# Antibody Fv substitutions against a Tenacibaculum response regulator transcription factor

Target, a Tenacibaculum response regulator transcription factor (possibly one domain): MNDSIEAPIKVEEIVFRKENEERYKSLTCKEKEVFELVIKGNSTKQISEMLFIASNTVSTHRKRIKEKLELFSSSDWFKYAIAFEIPVF

Starting Fv (numbered sequentially per chain, its residues marked VH or VL and the target's left unmarked): VH: EVQLQQSGAELVRAGSSVKMSCKASGYTFTFNTINWVKQRPGQGLEWIGYIFEAFDYTKYNEKFKGKTTLTVDKSSSTAYMQLRSLTSEDSAVYFCARVSLFSPDGYEVYWGQGTTLTVSS VL: DIQMTQTTSSLSASLGDRVTISCRASQDISKYLNWYQQKPDGTVSLLIYYASRLQSGVPSRFSGSGSGTDYSLTISNLEQEDIATYFCQQEKSNRLTFGGGTKLEIK

Folding the sequences together gives this model.
Amino acid sequence: MNDSIEAPIKVEEIVFRKENEERYKSLTCKEKEVFELVIKGNSTKQISEMLFIASNTVSTHRKRIKEKLELFSSSDWFKYAIAFEIPVF
Amino acid sequence: EVQLQQSGAELVRAGSSVKMSCKASGYTFTFNTINWVKQRPGQGLEWIGYIFEAFDYTKYNEKFKGKTTLTVDKSSSTAYMQLRSLTSEDSAVYFCARVSLFSPDGYEVYWGQGTTLTVSS
Amino acid sequence: DIQMTQTTSSLSASLGDRVTISCRASQDISKYLNWYQQKPDGTVSLLIYYASRLQSGVPSRFSGSGSGTDYSLTISNLEQEDIATYFCQQEKSNRLTFGGGTKLEIK
Repeated sequence: MNDSIEAPIKVEEIVFRKENEERYKSLTCKEKEVFELVIKGNSTKQISEMLFIASNTVSTHRKRIKEKLELFSSSDWFKYAIAFEIPVF
Repeated sequence: EVQLQQSGAELVRAGSSVKMSCKASGYTFTFNTINWVKQRPGQGLEWIGYIFEAFDYTKYNEKFKGKTTLTVDKSSSTAYMQLRSLTSEDSAVYFCARVSLFSPDGYEVYWGQGTTLTVSS
Repeated sequence: DIQMTQTTSSLSASLGDRVTISCRASQDISKYLNWYQQKPDGTVSLLIYYASRLQSGVPSRFSGSGSGTDYSLTISNLEQEDIATYFCQQEKSNRLTFGGGTKLEIK
């Protein structure tokens, strides 16, 4: 078994977490809830129904999350999910 | 329609290794996780870990870290699970389950049909 | 680990009955709970996600409810095809866990 693969991955996660912890902490409770549901693969419509809020409100939360966490691509979302141990299943 | 086709049943001697596959078809979305689940005869389900297909990232249940290796071949849309140092405790049905992320249809989970592993001494 | 408990391991009911299967988590899972059906031939499929959301294509006679630590799956108007084992599963934590399963048989 190649042990070198595991070590580099853990270092990268730790560094990303430390560099972005304050950004992540800046999310409101509702924004974190929306973030987690997006990471799990839910659409804006599904999230609207799950949280009993308007689709426009979900879209606003998604926009604020993108701004606060500086998310420019789909992969940026998963960097946070991995580093902050949010389930992606 | 999404389909996960798992490799056929295996009969393997204790102490050896086995590598089973889970091939996905019928979808166009590339962001997903492939989860692996163990079911011993007459028992419940136990999560082994996942591999994030788009990234070279794996997450393991701590119980399985020394037992298993998860890999993916993106060109064939096939995920693999290797089990090593086999014992009778490893005799089980092993499922793969795909979770689609950022799908136009939203949250979806699809399961393979399972691969039966029998470990003989 | 978050332990998931299904106290009823098997259950018998008649066609047309309404049955309820319970699932309890060892700590709050905030509705991050799925229900799966495993048919006698071993095939597994998702029925319910987020405690109460029906997966596409699942008959409306299936429903889920609950919050916090206590959850349930209800099958109304039981049909022959509902013979299966039902598992709850939490996805609140990164270490997924399943309930022990409830095997449903029809008299």

All structures and binding outcomes here came from prediction rather than measurement.

## Trial 1: VH lysine 59 to arginine, VH leucine 101 to proline, VL tyrosine 50 to arginine

VH Leu101 lay against target Lys40 and Phe78, and VL Tyr50 against Leu37 and Met50; VH Lys59 had no lasting contact. These three substitutions: a far worse binder, by prediction. No reliable pose emerged, and the parent stayed. Proline may have distorted CDR-H3, or arginine may have suited the nonpolar patch poorly.

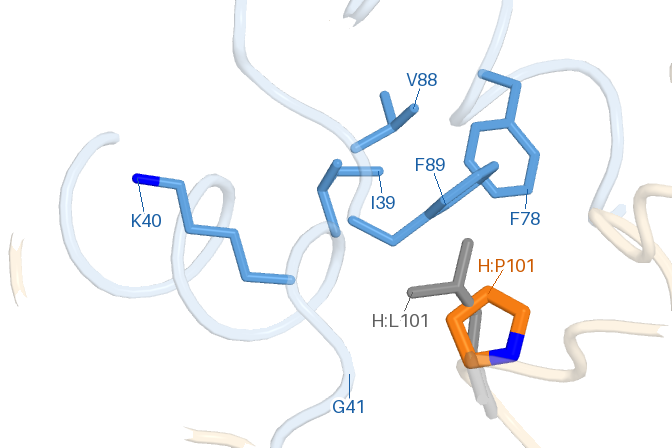
VH leucine 101 to proline near target Lys40 and Phe78, with the old side chain gray, the new orange and the target blue. Only one of the repeated predictions is pictured each time, with dashes for its possible hydrogen bonds; the text follows the consensus of the predictions, so the two can differ.

## Trial 2: VH phenylalanine 31 to aspartate, phenylalanine 52 to asparagine, aspartate 105 to serine, tyrosine 107 to glutamate

VH Phe31 touched Ser74, VH Phe52 met Phe78 and Val88, and VH Asp105 grazed Gln46. VH Tyr107 rested on Lys40 and Asn42, with backbone hydrogen bonds to Gly41 and Gln46. With these substitutions, the binder may well have bound far less avidly, and they were dropped. No dependable complex formed, perhaps because three aromatic contacts became polar at once.

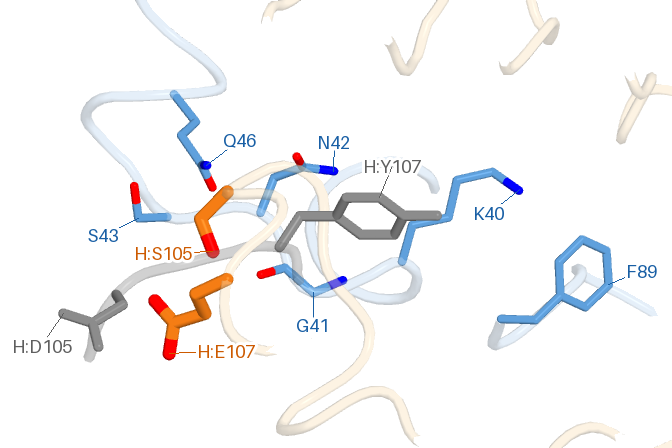
VH tyrosine 107 to glutamate and aspartate 105 to serine, overlaid on the parent's pose near target Lys40, Gly41 and Gln46.

## Trial 3: VH tyrosine 107 to tryptophan, VL tyrosine 50 to isoleucine, VL lysine 92 to valine

VH Tyr107 sat by the target's Gly41 loop, VL Tyr50 covered Leu37 and Met50, and VL Lys92 brushed Pro87. Applied to the parent, the set was predicted to be severely detrimental and was discarded. The pose was unresolved. Extra bulk in CDR-H3 or loss of the flat CDR-L2 ring could have been responsible.

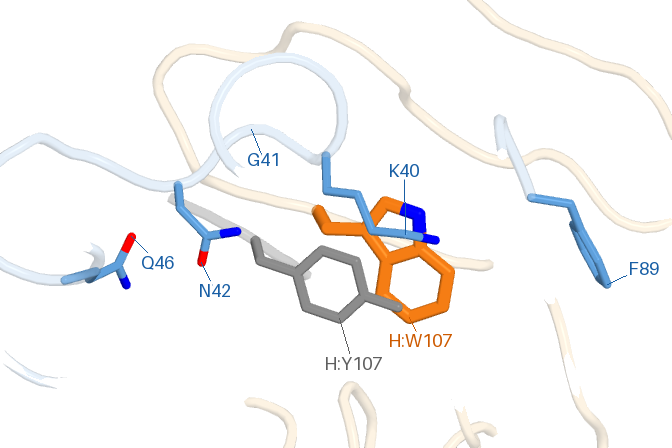
VH tyrosine 107 to tryptophan near target Lys40, Gly41 and Asn42.

## Trial 4: VH phenylalanine 102 to glutamine, VH tyrosine 107 to phenylalanine, VL glutamate 91 to phenylalanine

VH Phe102 nestled among Val38, Ser74, Trp77 and Phe78, and VH Tyr107 lay along Lys40 and Asn42. VL Glu91 touched Phe89 and made a backbone hydrogen bond to Lys40. Due to these substitutions, the modelled interaction was badly undermined, so the parent stood. No convincing pose remained. Glutamine in a largely hydrophobic site was a plausible, though not isolated, cause.

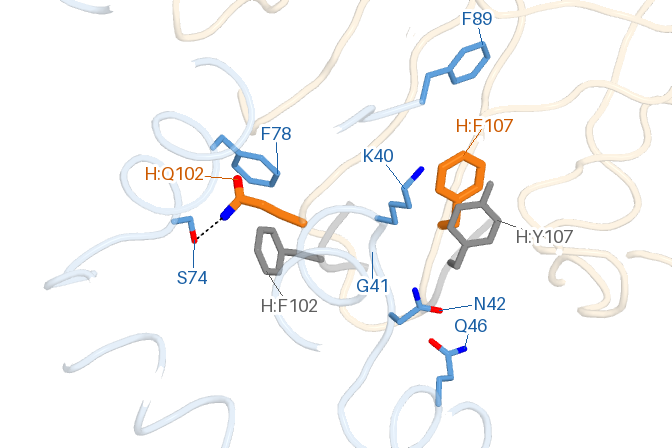
VH tyrosine 107 to phenylalanine and phenylalanine 102 to glutamine near target Lys40, Ser74 and Phe78.

## Trial 5: VH threonine 33 to serine, lysine 59 to proline, leucine 101 to phenylalanine

VH Thr33 touched Val88, VH Leu101 met Lys40 and Phe78, and VH Lys59 had no steady partner. This combination: essentially no change in predicted binding, and no new parent. VH Phe101 additionally reached Ile39, Val88 and Phe89, while VH Ser33 and VH Pro59 only skimmed the target. VH Tyr57 lost Ile9 and Glu13, possibly cancelling the gain.

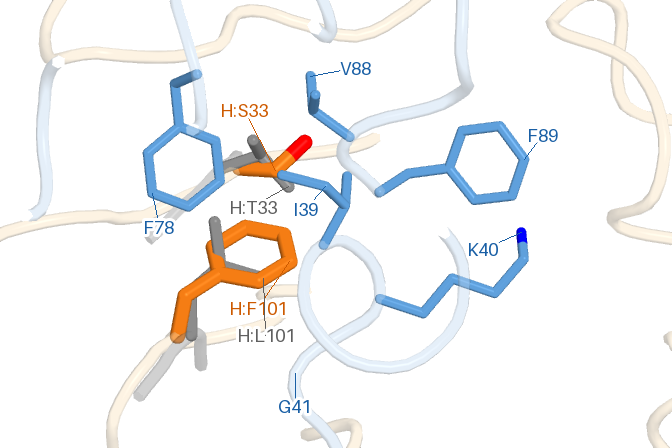
VH leucine 101 to phenylalanine and threonine 33 to serine near target Phe78, Val88 and Phe89.

## Trial 6: VH phenylalanine 31 to leucine, tyrosine 57 to valine, tyrosine 107 to valine

VH Phe31 touched Ser74, and VH Tyr107 bordered the Gly41 loop. VH Tyr57 lay on Ile9 and Ile82 and hydrogen-bonded to Glu13. With all three replaced, the binder may well have bound much as before; the parent was kept. VH Val57 retained Ile82, while the other two made only faint contact. None of these rings appeared indispensable, so losing VH Tyr107 was unlikely by itself to explain the earlier collapses.

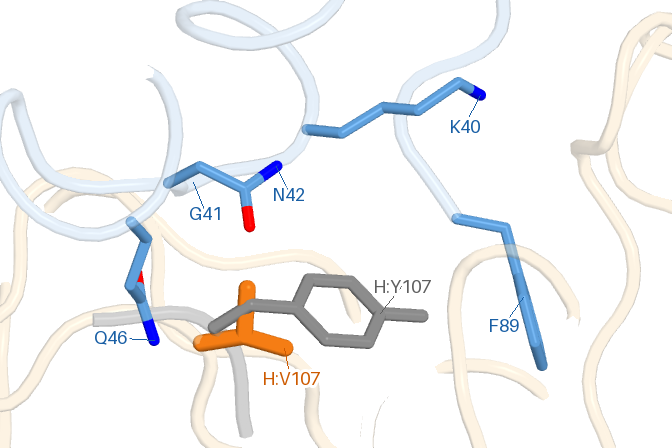
VH tyrosine 107 to valine near target Lys40, Gly41 and Gln46.

## Trial 7: VL asparagine 94 to leucine

VL Asn94, in CDR-L3, skimmed Glu85, Ile86, Pro87 and Phe89. Applied to the parent, leucine was predicted to be neutral and was not adopted. It settled against Glu85, and VH Tyr107 traded Asn42 for Phe89. A charged neighbor probably offered leucine little useful burial.

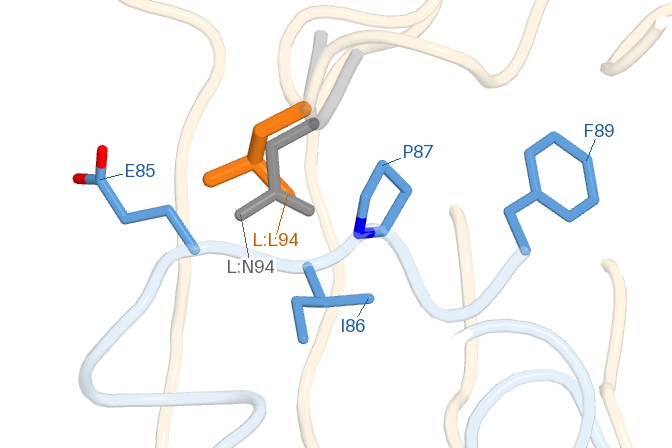
VL asparagine 94 to leucine near target Glu85 and Pro87.

## Trial 8: VH tyrosine 57 to tryptophan

VH Tyr57, in CDR-H2, contacted Ile9, Glu13 and Ile82. Under this substitution, the computed strength of the interaction was largely undisturbed, and the parent stayed. Tryptophan spread across Lys10, Glu12, Glu13, Phe16, Lys79 and Ile82, but the pose shifted and CDR-H3 lost contacts at Lys40, Gly41 and Asn42. Gains at one edge seemed to be paid for elsewhere.

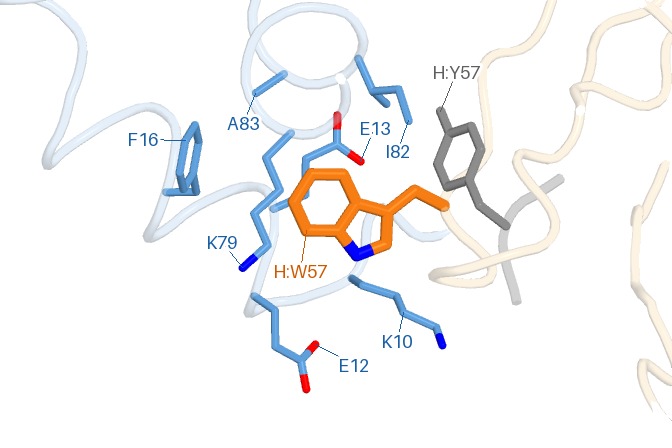
VH tyrosine 57 to tryptophan near target Glu13, Phe16 and Ile82.

## Trial 9: VH leucine 101 to alanine, VL tyrosine 32 to tryptophan, VL tyrosine 49 to phenylalanine

VH Leu101 touched Lys40 and Phe78. VL Tyr32 hydrogen-bonded to Glu36 while resting on Leu37 and Lys40; VL Tyr49 hydrogen-bonded to Gln46 beside Met50. This trio: a worse predicted binder, which was set aside. Both hydrogen bonds vanished with the hydroxyls, VL Phe49 only grazed Asn42, and VH Ala101 kept only Phe78. Any of these losses could have mattered.

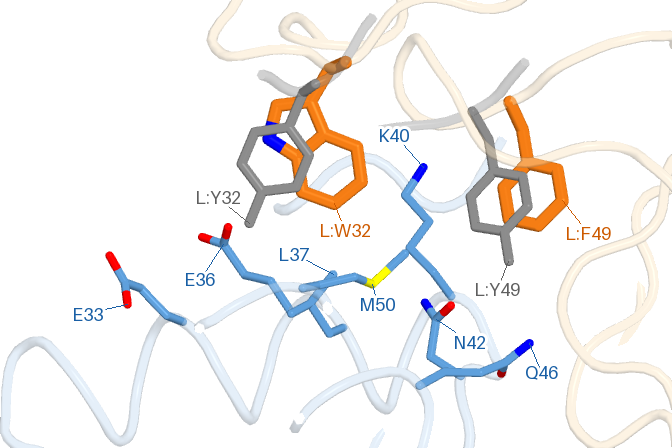
VL tyrosine 32 to tryptophan and tyrosine 49 to phenylalanine near target Glu36, Leu37 and Gln46.

## Trial 10: VH glycine 106 to leucine, VH tyrosine 107 to isoleucine, VL tyrosine 50 to alanine

VH Gly106 brushed Gly41, Ser43 and Gln46 next to VH Tyr107, and VL Tyr50 covered Leu37 and Met50. With these substitutions, the binder may well have bound far less avidly; none was kept. No trustworthy pose was found. Leucine may have crowded a tight turn, or alanine may have left the nonpolar patch bare.

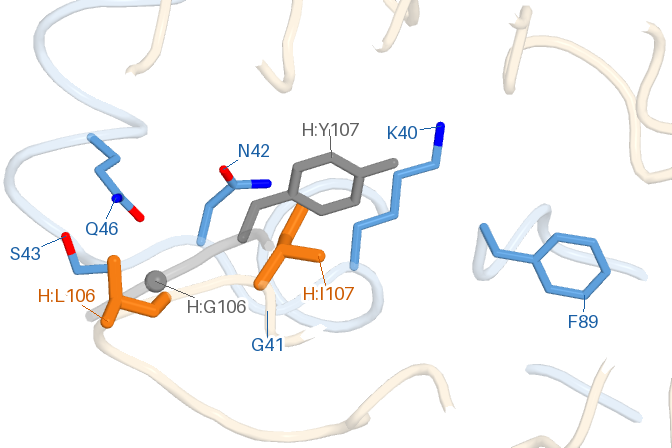
VH tyrosine 107 to isoleucine and glycine 106 to leucine near target Gly41, Ser43 and Gln46.

## Trial 11: VL tyrosine 50 to phenylalanine

VL Tyr50 lay on the helical residues Leu37 and Met50. Applied alone, phenylalanine was predicted to be neutral, leaving the parent in place. Both contacts persisted, suggesting that the ring mattered more than the hydroxyl. That fitted the poor results with arginine, isoleucine and alanine here, though each came with other substitutions.

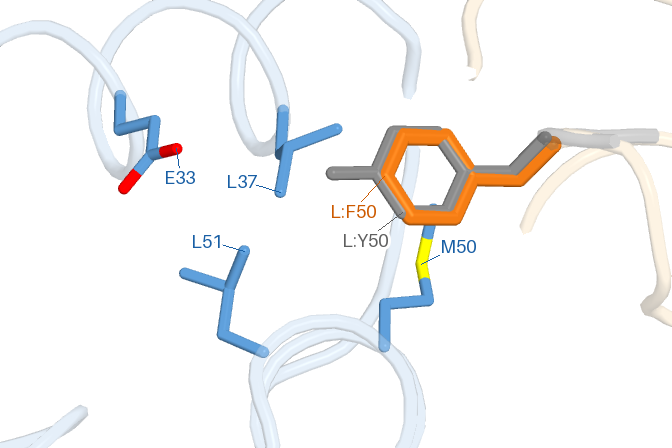
VL tyrosine 50 to phenylalanine near target Leu37 and Met50.

## Trial 12: VH serine 100 to phenylalanine

VH Ser100, in CDR-H3, only grazed Gly41. Due to this substitution, the predicted interaction was reinforced, and the variant became the parent. Phenylalanine found no steady target partner, while VH Tyr57 lost its Glu13 hydrogen bond and VL Tyr49 lost Met50. Contacts did not explain the gain; the loop itself may have been steadied.

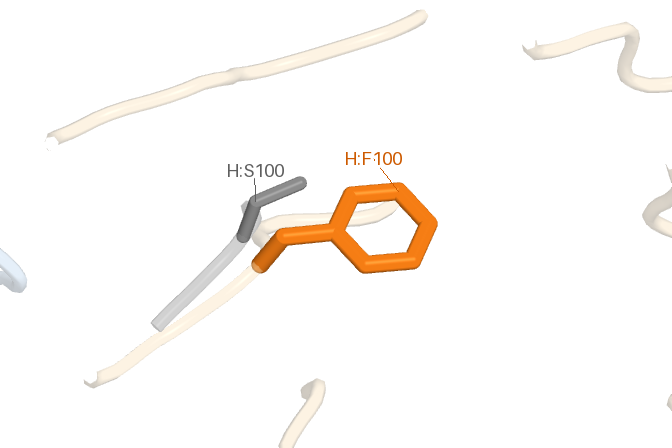
VH serine 100 to phenylalanine, with no target residue near enough to draw.

## Trial 13: VL glutamate 91 to aspartate

In the new parent, VL Glu91 lay against Lys40 and Phe89 and formed a salt bridge with Lys40. Glutamate to aspartate: a better predicted binder, carried forward. Aspartate kept the bridge and made a backbone hydrogen bond to Lys40, while VH Phe55 gained Ile9 and VL Tyr49 regained Met50. A shorter polar side chain probably fitted more easily beside the lysine.

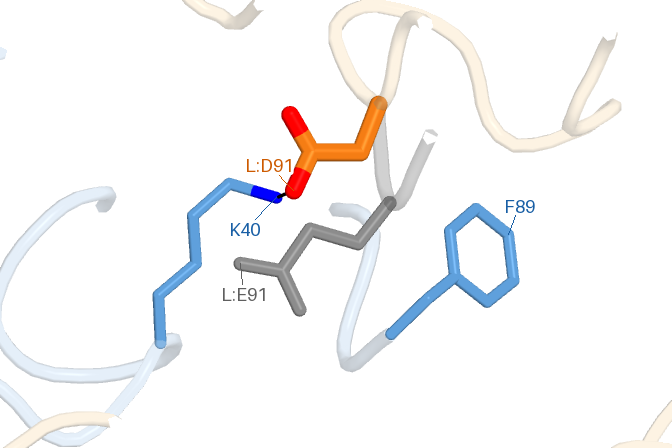
VL glutamate 91 to aspartate near target Lys40 and Phe89.

## Trial 14: VL serine 93 to isoleucine

VL Ser93 brushed Pro87, in the target's terminal loop. With isoleucine, the binder may well have bound just as before, so the parent remained. The contact stayed marginal, suggesting a position too peripheral to reward hydrophobic bulk.

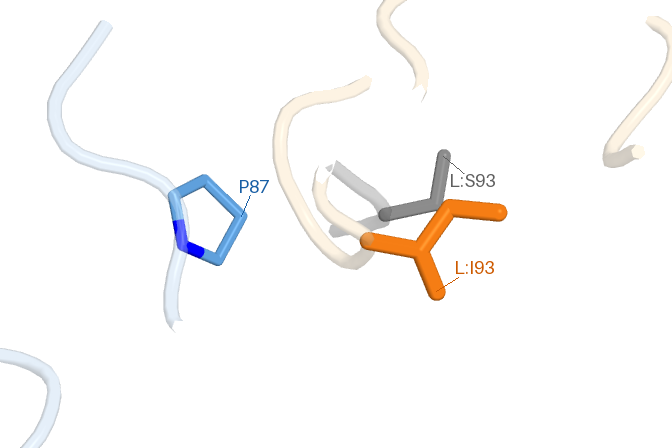
VL serine 93 to isoleucine near target Pro87.

## Trial 15: VH phenylalanine 55 to tyrosine

VH Phe55, in CDR-H2, sat among Ile9, Val11, Ser75, Phe78 and Ile82. Applied to this parent, tyrosine was predicted to be detrimental and was rejected. It kept only Ser75 and Phe78, and VH Phe52 lost Ile82 and Val88. The mostly nonpolar site probably lacked room or a partner for the hydroxyl.

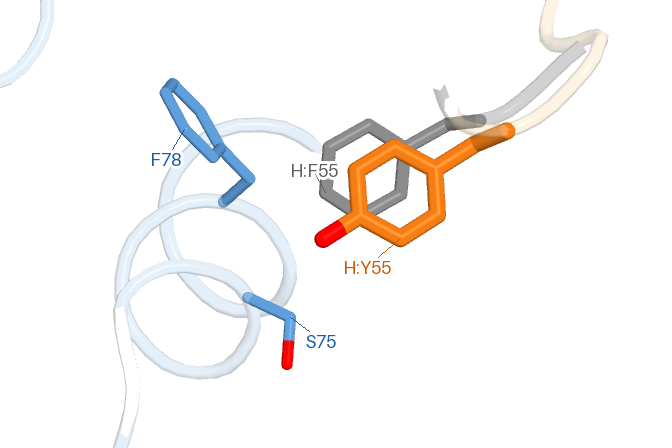
VH phenylalanine 55 to tyrosine near target Ser75 and Phe78, with the parent overlaid on the new pose.

## Trial 16: VH phenylalanine 100 to leucine, VH serine 103 to asparagine, VL aspartate 91 to serine, VL asparagine 94 to serine

VH Phe100 and VH Ser103 had no steady contacts, VL Asp91 paired with Lys40, and VL Asn94 skimmed Glu85 to Pro87. Due to these substitutions, the modelled interaction was reinforced, and all four entered the parent. VL Ser91 hydrogen-bonded to Lys40 and the Phe89 backbone, and VL Ser94 rested on Pro87. VH Leu100 grazed Gly41, while VH Asn103 stayed clear. Credit could not be divided, but the salt bridge appeared dispensable.

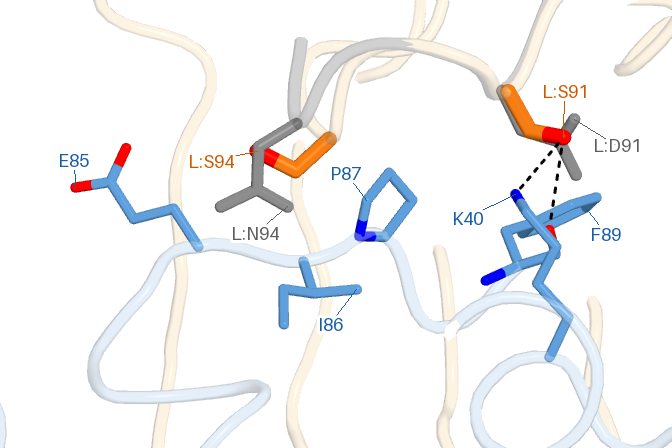
VL aspartate 91 to serine and asparagine 94 to serine near target Lys40, Pro87 and Phe89.

## Trial 17: VH proline 104 to glycine, VH glutamate 108 to lysine, VL arginine 53 to threonine

VH Pro104 brushed Ser43, VH Glu108 had no steady contact, and VL Arg53 formed a salt bridge with Glu49 while touching Met50. Together: a better predicted binder, which became the parent. VL Thr53 kept only Met50, and VH Lys108 found no partner. VH Gly104 bonded backbone to backbone with Gly41 as VH Tyr107 lost that bond, and framework VH Val37 and VH Trp47 reached Phe89. A more flexible CDR-H3 may have let Phe89 sit deeper, though no substitution was tested alone.

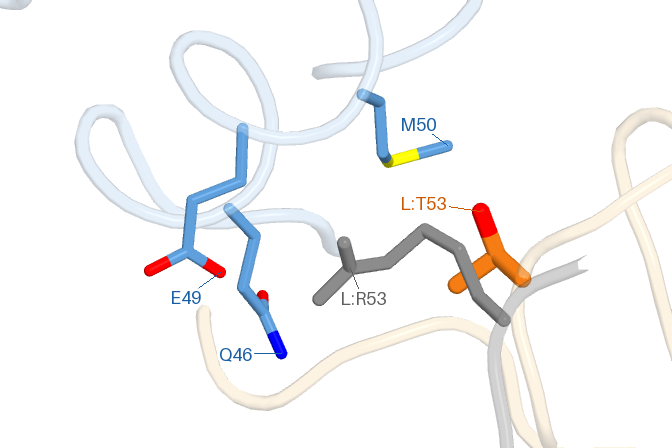
VL arginine 53 to threonine near target Glu49 and Met50.

## Trial 18: VH phenylalanine 102 to methionine

VH Phe102 lay among Val38, Ser74, Trp77 and Phe78 and bonded backbone to backbone with Ile39. With methionine, the binder may well have bound far less avidly, and the parent was retained. Methionine left the site and merely brushed Gly41, while VH Gly104 and VH Asp105 lost their bonds to Gly41. Consistent with the glutamine variant, a rigid aromatic ring seemed to anchor the loop; hydrophobicity alone was apparently insufficient.

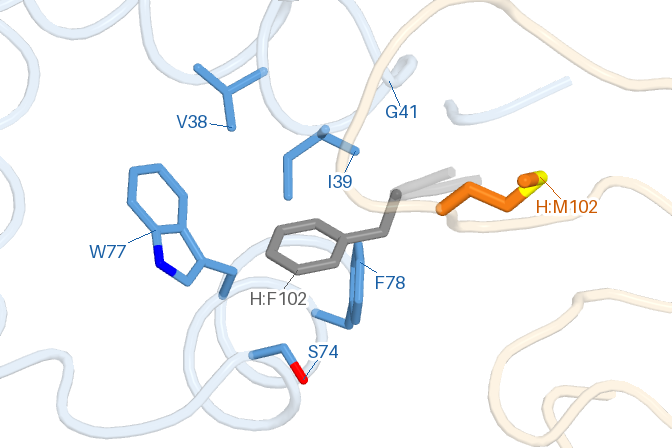
VH phenylalanine 102 to methionine near target Val38, Trp77 and Phe78.

## The resulting design

The best design came from trial 17 and was predicted to bind far better than the start, with a confidently modelled interface. It carried VH Leu100, VH Asn103, VH Gly104, VH Lys108, VL Thr53, VL Ser91 and VL Ser94.

Sequence: VH: EVQLQQSGAELVRAGSSVKMSCKASGYTFTFNTINWVKQRPGQGLEWIGYIFEAFDYTKYNEKFKGKTTLTVDKSSSTAYMQLRSLTSEDSAVYFCARVLLFNGDGYKVYWGQGTTLTVSS VL: DIQMTQTTSSLSASLGDRVTISCRASQDISKYLNWYQQKPDGTVSLLIYYASTLQSGVPSRFSGSGSGTDYSLTISNLEQEDIATYFCQQSKSSRLTFGGGTKLEIK

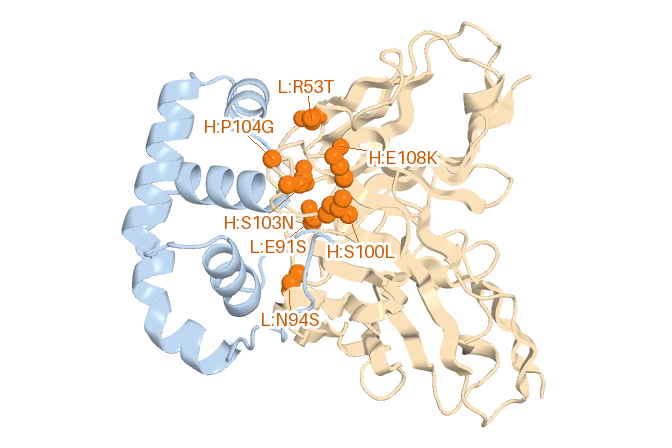
The final complex, with the target pale blue, the binder pale orange and side chains differing from the start as orange spheres.

## What the predictions favored against this target

The predictions favored phenylalanine at two positions: VH 102, against target Val38, Trp77 and Phe78, and VH 55, against Ile9, Val11, Phe78 and Ile82. Methionine at the first and tyrosine at the second each weakened predicted binding on their own. An aromatic ring at VL 50 also appeared to suit Leu37 and Met50, and VH 101 accommodated leucine or phenylalanine beside Phe78.

Target Lys40 was best served by a short polar residue at VL 91, either aspartate or serine. In the best design, Gly41 was held by the backbone of VH 104 to 106, with glycine at both ends, and Phe89 was enclosed between VH and VL by largely hydrophobic residues. A large nonpolar residue at VH 100 seemed to help indirectly.

The models gave no reward for extra bulk at VH 57, VL 93 or VL 94. On weaker evidence from combined substitutions, they argued against proline or alanine at VH 101, leucine at VH 106, removing the hydroxyls of VL Tyr32 and VL Tyr49, and placing polar side chains against the target's hydrophobic patches.